# Designing a nanobody against a YCII-related protein

The target was a YCII-related domain-containing protein from Mycoplasmatota.

Target sequence: MKTFIYQLKLDPRLYDNHAWTDEGKKAVECHYIRLKEDFEKGIIIHVGRTEDPTYDGFGIVVFNALSIEEAKAYMLDDPAVKGGQMTAKVFPYKQAFHQ

Starting nanobody, numbered sequentially along the chain: QVQLQESGGGLVQAGGSLRLSCAASGTILEFRDSGWYRQAPGKERELVASIEFDGSTNYADSVKGRFTISRDNAKNTVYLQMNSLKPEDTAVYYCAVGLPAFLRPRGVYDYWGQGTQVTVSS

In silico complex, binder last:
């Protein structure tokens, strides 16, 4: 197992509240459910977000996978990424200090 | 479909207490901002209290020290404990739940309950 991080950005159009669809709201809810479940299973090490409300804000998912190819597939299967509410990019990741 | 069911309203004498409940279905409150708004006859709807997904709370100045907002994630329910009630607190109280948008401004609410009447007699 190796550690990876994927960084999430909200689609810029969704900073307009009127641009949200019921499908998009559900996709982001499923995104949270998946993250919580995979955290409880030990696949995900940490999930967090910036508190910056502007377009500069981002979220992170730190998780374990066997390879960069598996990690990219995991990121692309995120319901909010699949649905287009968020974009994401995955990187190999080193945990320097953690509790 | 998201549904918000308020309960706990009613008639109470000044100085009394009420506890409002808002049970949610079709969404998970743990990951959302929630709030209570109120609207008295002839007035605009105003924020009373809010609780963010991280547990941070905010209150209108008129209710600070008297009202407490809380959330029970296991019951998927948000509460408003209202103590030391005054006739000025008379209003329809609405539960509100935010959009699933952790990367954008907080305090934006998309889902609203039907409202519950609170009447405080002098």

All structures and binding effects here were predicted from computer-generated interfaces, and none was measured.

## The CDR3 and CDR1 loops

The first design made the edit L99D in CDR3, which, per the model, probably lowered affinity. Neither it nor the starting nanobody could be placed reliably on the target, so no contacts explained the cost of trading a hydrophobic side chain for an acidic one. The start remained the running best.

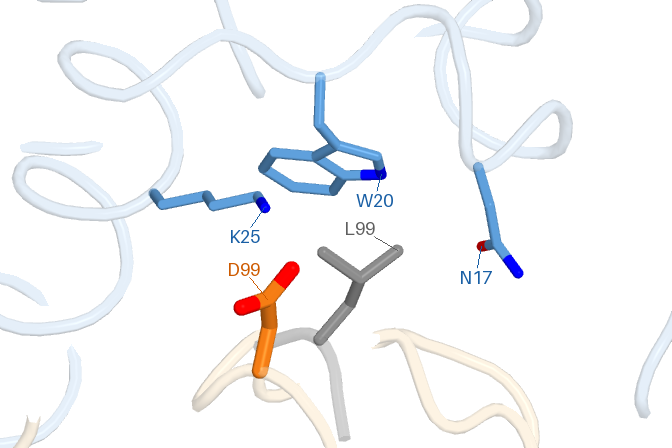
L99D near target Asn17, Trp20 and Lys25, with the old side chain gray, the new one orange and target residues blue. In every panel, a dashed line is a polar contact in that particular model; the text follows the consensus of the predictions, so the two can differ.

Once I28L was introduced in CDR1, the nanobody was predicted to bind about as well as before. Isoleucine and leucine differ only in where they branch, and the binding position stayed uncertain with either. The edit was not kept.

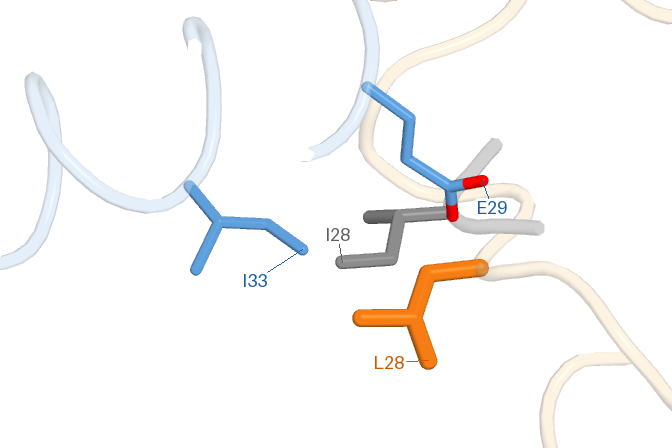
I28L with target Glu29 and Ile33.

The next design, L103R in CDR3, was classed as affinity-enhancing in the prediction. A defined complex appeared, with binder Arg103 lying against target Glu51 and forming a salt bridge to it. That charge pair may have helped settle the loop. This design became the running best.

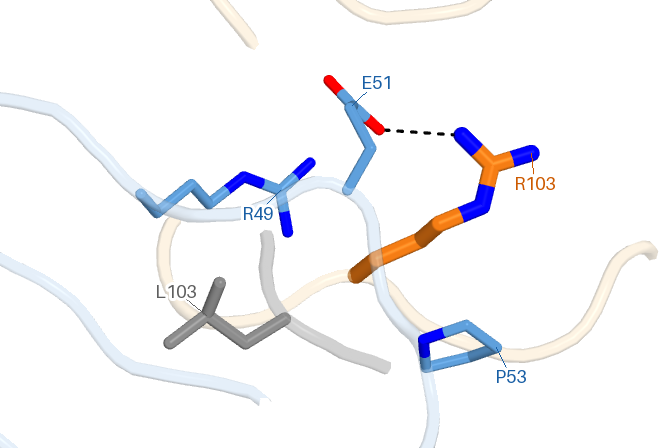
L103R with target Arg49, Glu51 and Pro53, the old binder laid onto the new pose.

## Around target Tyr32 and Lys36

Predicted affinity after E30R, in CDR1, was greatly reduced. Binder Glu30 had made a salt bridge with target Lys36 and a backbone hydrogen bond to target Tyr32, both on a helix. Arginine presumably turned attraction to the lysine into repulsion, and the model no longer found a dependable placement. Glu30 stayed.

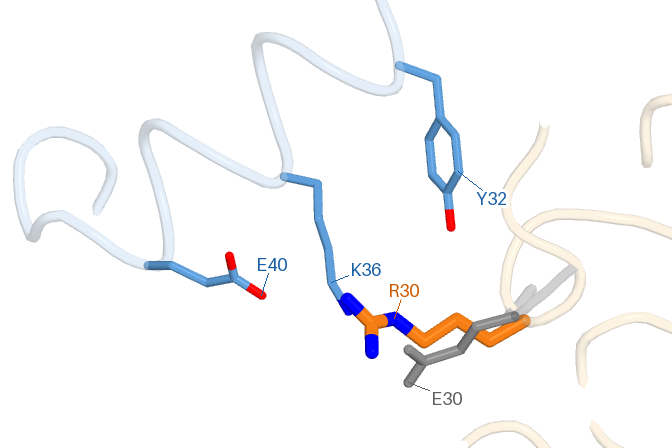
E30R with target Tyr32, Lys36 and Glu40, the variant laid onto the earlier pose.

With P100W and A101H in place in CDR3, predicted binding fell sharply. Binder Pro100 had rested on target Val28, Glu29 and Tyr32, while the backbone of binder Ala101 had hydrogen-bonded to target Arg49. The variant had no clear binding position. Larger rings may have crowded the interface, but neither edit could be blamed individually, and both were dropped.

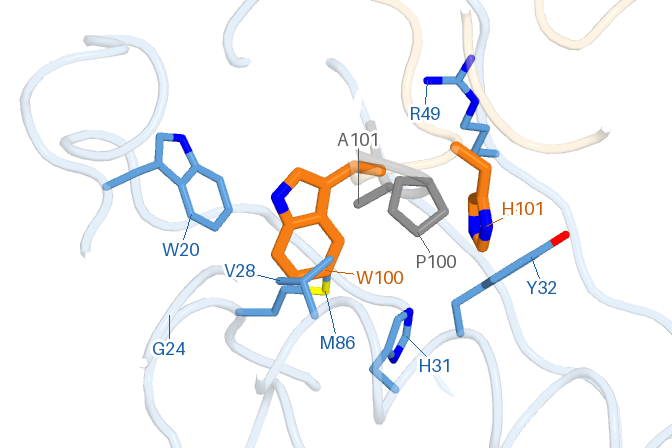
P100W and A101H with target Trp20, Gly24, Val28, His31, Tyr32, Arg49 and Met86, the variant laid onto the earlier pose.

Together, R32S, L99I, A101L and R103A strongly destabilized the modelled complex. They removed the salt bridges from binder Arg32 to target Glu29 and from binder Arg103 to target Glu51. They also altered binder Leu99, which had touched target Trp20 and Lys25, and enlarged binder Ala101 beside target Arg49. The placement became uncertain, with no single cause identifiable, and the running best was unchanged.

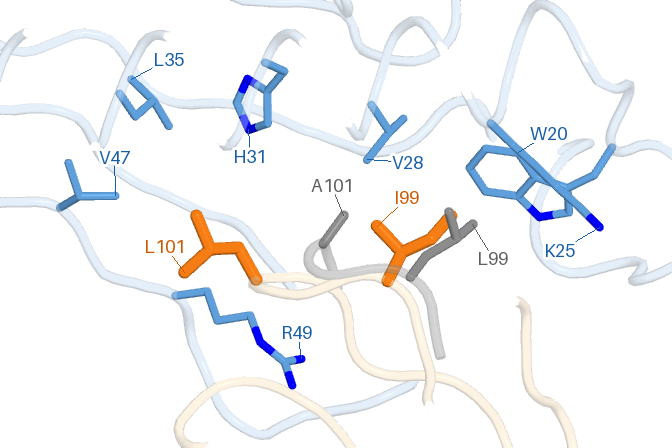
L99I and A101L with target Trp20, Lys25, Val28, His31, Leu35, Val47 and Arg49.

Per the model, R103L with V108T, both in CDR3, probably boosted affinity. The restored binder Leu103 met target Val28 instead of Glu51, and the nanobody shifted. Binder Ile28 gained side-chain contact and a backbone hydrogen bond with target Glu29, while binder Phe53 left target Arg49.

This design differed from the start only by V108T, so that edit accounted for its advantage over the start. Yet binder Thr108, like the valine before it, only grazed target Asn17, so its own contacts did not explain the gain. The design became the running best.

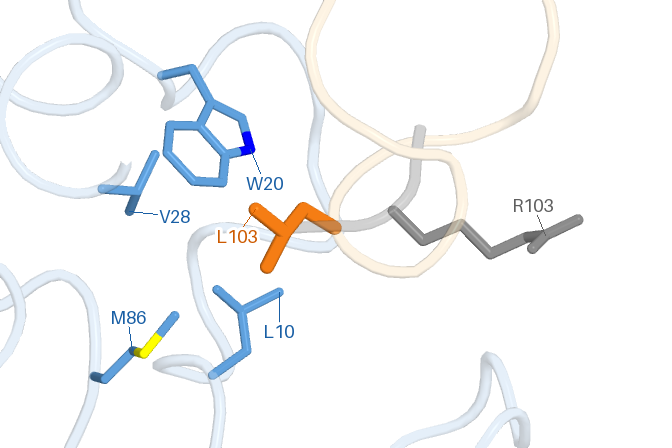
R103L with target Leu10, Trp20, Val28 and Met86, the old binder laid onto the new pose.

## CDR1 along the target helix

Once F31M was introduced, the nanobody became a much weaker binder in the prediction. Binder Phe31 had covered target Val28, Glu29 and Tyr32, whereas the methionine variant could not be positioned with confidence. Both side chains are hydrophobic, which suggested that the size and flat shape of the phenyl ring mattered. Phe31 was retained.

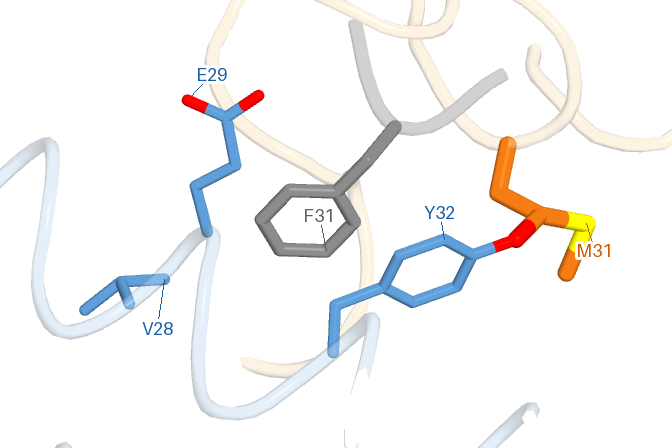
F31M with target Val28, Glu29 and Tyr32.

The design combining F31W, R32P, F53S and F102Y was classed as strongly affinity-reducing by the model. It changed the binder's aromatic contacts in every CDR: Phe31 on the target helix, Phe53 on target Tyr32 and Phe102 on target Arg49. Proline also removed the charge that binder Arg32 had paired with target Glu29. No reliable complex remained to separate these effects, and the edits were discarded.

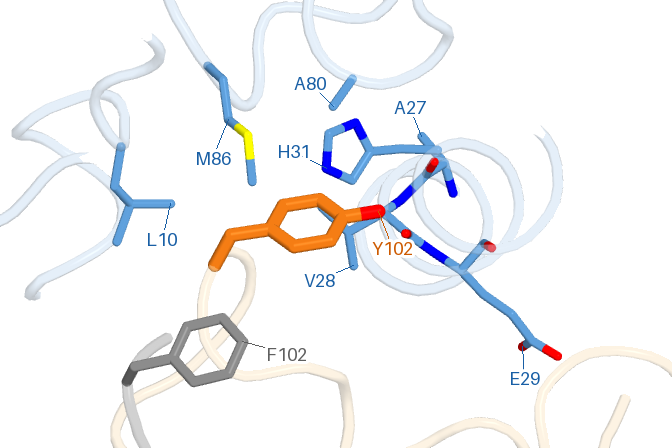
F102Y with target Leu10, Ala27, Val28, Glu29, His31, Ala80 and Met86, the variant laid onto the earlier pose.

Predicted affinity after R32H was improved. Binder His32 leaned against target Glu29 without the salt bridge that arginine had made. Binder Phe31 gained contact with target Ile33 and Lys36, and binder Phe102 with target Tyr32, although binder Ile28 and Glu30 lost their contacts with that tyrosine. The shorter side chain may have let the aromatic residues seat better, outweighing the lost charge pair. R32H joined the running best.

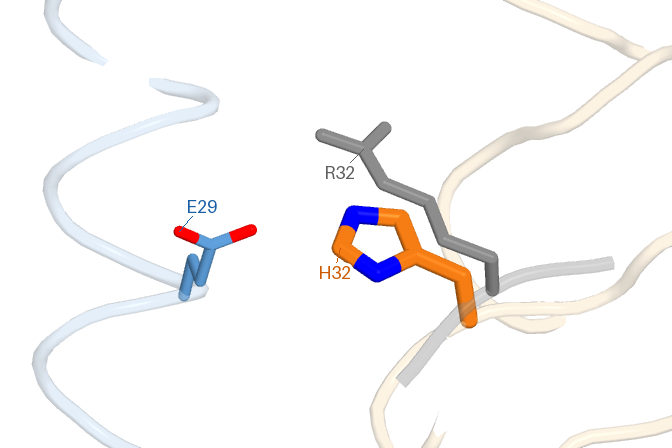
R32H with target Glu29.

## Around target Trp20 and Glu29

With R104H in place in CDR3, predicted binding fell steeply. Binder Arg104 had hydrogen-bonded to target Asn17 and lain against target Trp20. Arginine suits such a site because its long chain ends in a flat group that donates hydrogen bonds and can rest on aromatic rings. Histidine probably lacked the reach, and the placement became unreliable. Arg104 stayed.

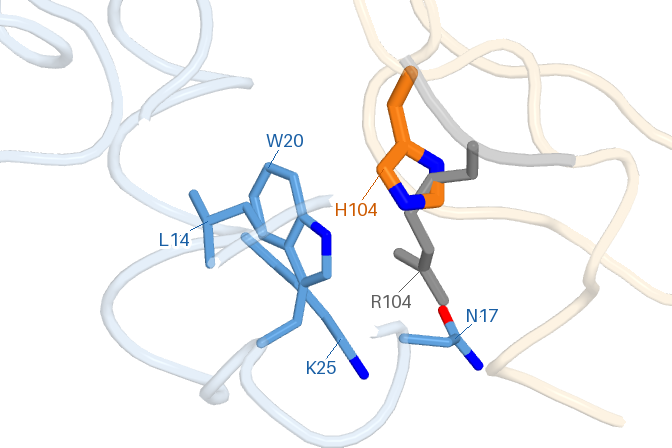
R104H with target Leu14, Asn17, Trp20 and Lys25, the variant laid onto the earlier pose.

The edit I28P greatly destabilized the predicted complex. Binder Ile28 had touched target Glu29 and Ile33 and made a backbone hydrogen bond to Glu29, which proline merely brushed. Proline has no backbone NH and restricts loop shape, either of which could explain the loss. Binder Glu30 also lost packing against target Lys36, and binder Leu103 against target Arg49. New contacts from binder Pro100 and Thr108 did not compensate, and the edit was rejected.

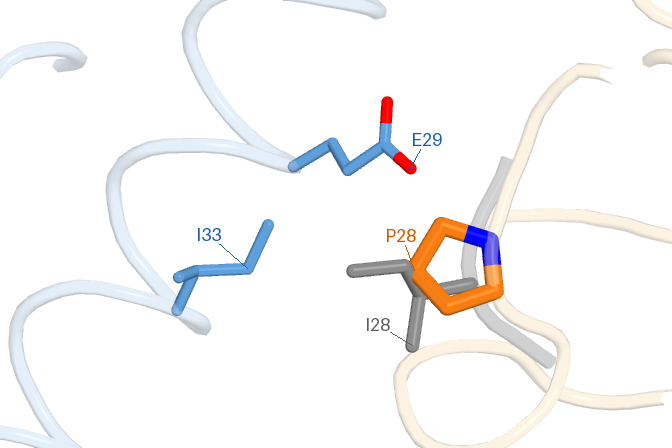
I28P with target Glu29 and Ile33.

Per the model, L99I with L103A probably lowered affinity. In a shifted complex, binder residue 99 left target Trp20 and lay along target Lys25, Val28, Glu29 and Tyr32. Binder residue 103 traded target Arg49 and Met86 for Tyr15. Binder Pro100 gained a backbone hydrogen bond to target Tyr32, but binder Phe102 lost its own to target Arg49. These exchanges did not clearly explain the decline, and neither edit was kept.

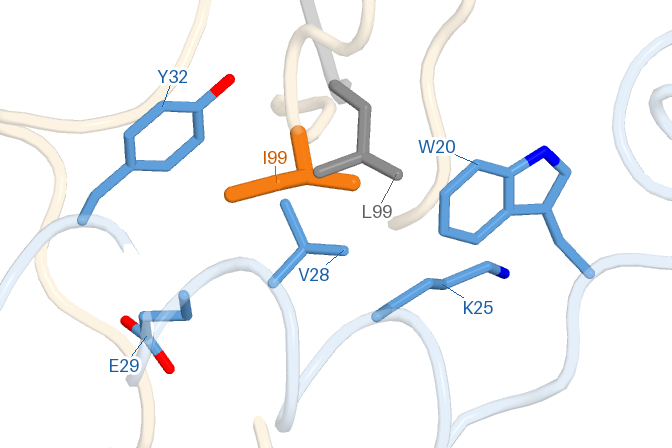
L99I with target Trp20, Lys25, Val28, Glu29 and Tyr32.

Once R104T was introduced, the nanobody was expected to bind far more weakly, and its position was again unresolved. Threonine can hydrogen-bond, but it was probably too short to span target Asn17 and Trp20 as binder Arg104 had. Together with the histidine result, this suggested that polarity alone was insufficient. The running best kept its arginine.

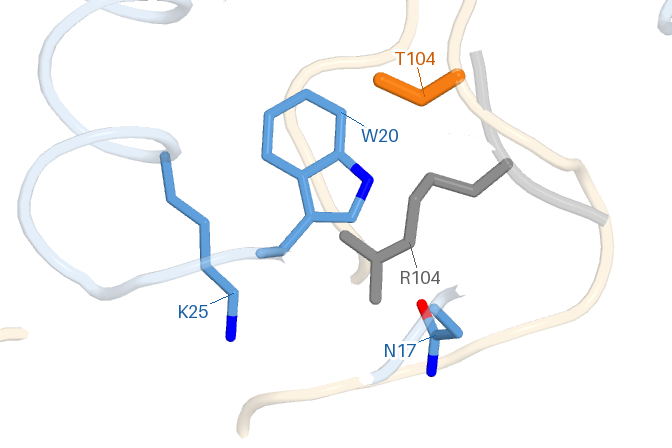
R104T with target Asn17, Trp20 and Lys25, the variant laid onto the earlier pose.

## The target's helix and neighbouring strands

The design carrying T27R, I28T, F102M and L103G was classed as affinity-enhancing in the prediction. In CDR1, binder Thr27 had hydrogen-bonded to target Glu29. Arg27 instead reached the backbone of target Asp22 and lay along target Lys26 and Glu29, despite sharing the lysine's charge. Binder Thr28 kept the backbone hydrogen bond to target Glu29 and added one from its hydroxyl.

In CDR3, binder residue 102 left target Tyr32 and Arg49 and, as methionine, settled against the hydrophobic target residues Leu10, Phe58 and Met86. Binder Gly103 gave up leucine's contacts with target Arg49 and Met86 and made only faint ones. As the nanobody shifted, binder Leu99 left target Trp20 and gained Glu29 and Tyr32, and binder Pro100 formed a backbone hydrogen bond to that tyrosine.

Glycine's flexibility may have helped methionine reach its patch, but no edit was tested alone. All four were carried into the running best.

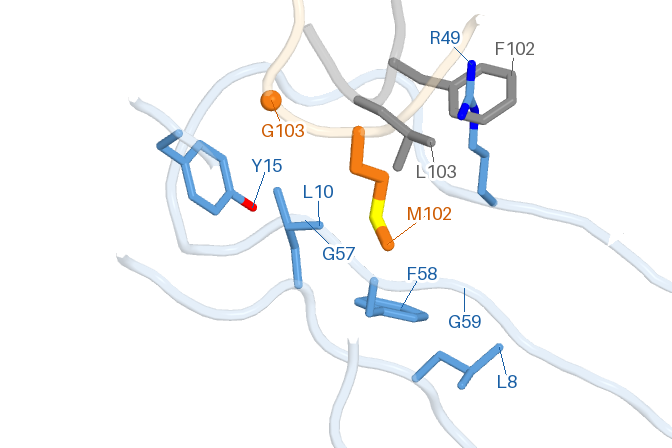
F102M and L103G with target Leu8, Leu10, Tyr15, Arg49, Gly57, Phe58 and Gly59.

Predicted affinity after F53Y in CDR2 and A101Q in CDR3 was much reduced. Binder Phe53 had rested on target Tyr32, whereas tyrosine only skimmed target Arg49. Binder Gln101 kept alanine's contact with target Trp20 and added a hydrogen bond to target Tyr32, while binder Leu99 lost target Glu29. The new bond may have been worth less than the lost packing. The edits' shares could not be separated, and both were dropped.

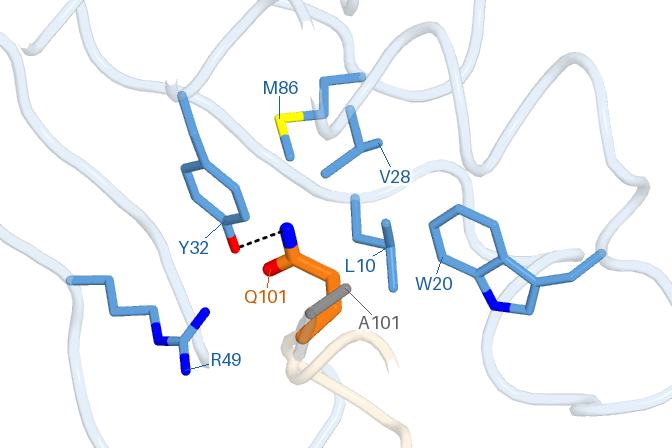
A101Q with target Leu10, Trp20, Val28, Tyr32, Arg49 and Met86.

With E30R and F31L in place, predicted binding fell heavily and no trustworthy placement remained. Binder Glu30 had paired with target Lys36, and binder Phe31 had covered target Tyr32, Ile33 and Lys36. The charge reversal had already been costly alone in an earlier design, so leucine's contribution was unknown. The running best stood.

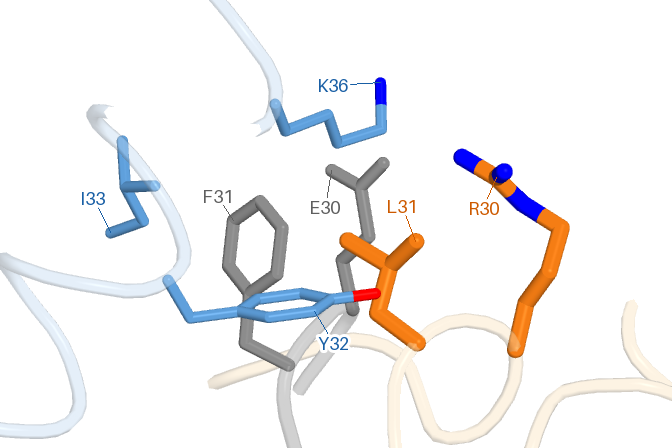
F31L and E30R with target Tyr32, Ile33 and Lys36.

The combination of F53V, A101I, M102D and D110A severely destabilized the modelled complex, leaving its geometry uncertain. It shrank the binder's ring on target Tyr32, added bulk beside target Trp20 and removed the salt bridge from binder Asp110 to target Lys25. It also put a charge where binder Met102 had met target Leu10, Phe58 and Met86. Any of these could have contributed, and none was kept.

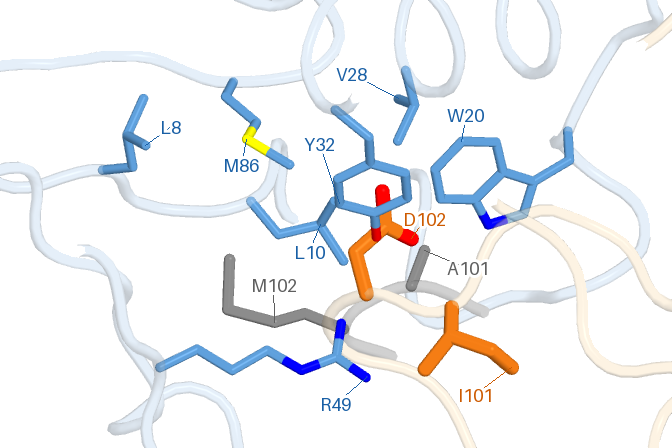
M102D and A101I with target Leu8, Leu10, Trp20, Val28, Tyr32, Arg49 and Met86, the variant laid onto the earlier pose.

Per the model, F31Y with R104H probably lowered affinity by a large margin. Tyrosine added a hydroxyl to the binder ring that had lain on target Tyr32, Ile33 and Lys36. Histidine removed the arginine that had engaged target Asn17 and Trp20, and any relief of repulsion from nearby target Lys25 did not save the placement. Because R104H had been damaging alone, this said little about tyrosine. Neither edit was adopted.

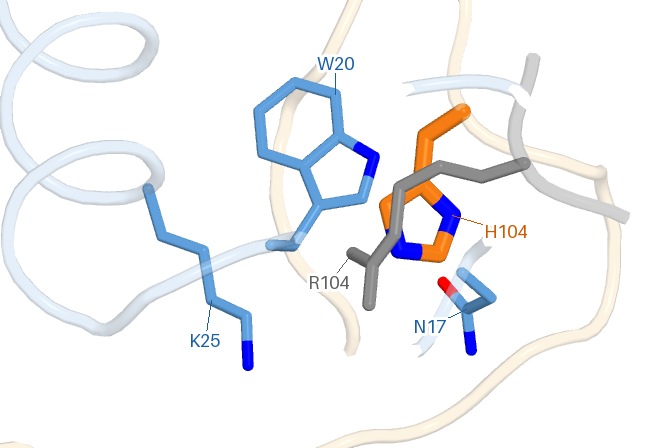
R104H with target Asn17, Trp20 and Lys25, the variant laid onto the earlier pose.

## The whole interface

The best design overall carried T27R, I28T, R32H, F102M, L103G and V108T. It was predicted to bind far better than the start, with a confidently modelled interface.

Final sequence: QVQLQESGGGLVQAGGSLRLSCAASGRTLEFHDSGWYRQAPGKERELVASIEFDGSTNYADSVKGRFTISRDNAKNTVYLQMNSLKPEDTAVYYCAVGLPAMGRPRGTYDYWGQGTQVTVSS

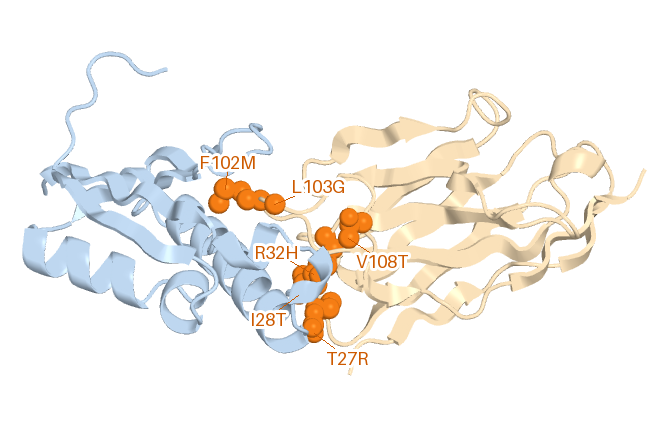
The final complex, with the target pale blue, the binder pale orange and side chains that differ from the start as orange spheres.

The predictions favored a binder that covered the target helix from Asp22 to Lys36. On CDR1, they favored an acid at position 30 facing target Lys36, and phenylalanine at 31 over target Tyr32 and Ile33. Target Glu29 was met by hydrogen bonds from binder Thr28 and by packing from binder Arg27 and His32, with histidine preferred to arginine at 32. Binder Phe53 added a ring against target Tyr32.

On CDR3, the predictions favored Leu99 and Pro100 along the helix, a small Ala101 beside target Trp20, and hydrophobic Met102, followed by glycine, on target Leu10, Phe58 and Met86. Support for these residues came largely from combined edits. The case for a long hydrogen-bond donor at binder position 104, spanning target Asn17 and Trp20, was more direct. Binder Asp110 and Tyr111 added polar links to target Lys25 and Asp22, respectively, and threonine was favored at binder position 108 for reasons the contacts did not reveal.

The clearest things to avoid in the binder, according to the predictions, were arginine at 30, proline at 28, methionine in place of the ring at 31, aspartate at 99 and shorter side chains at 104. Every design that enlarged Ala101 also fared badly, though always alongside other edits.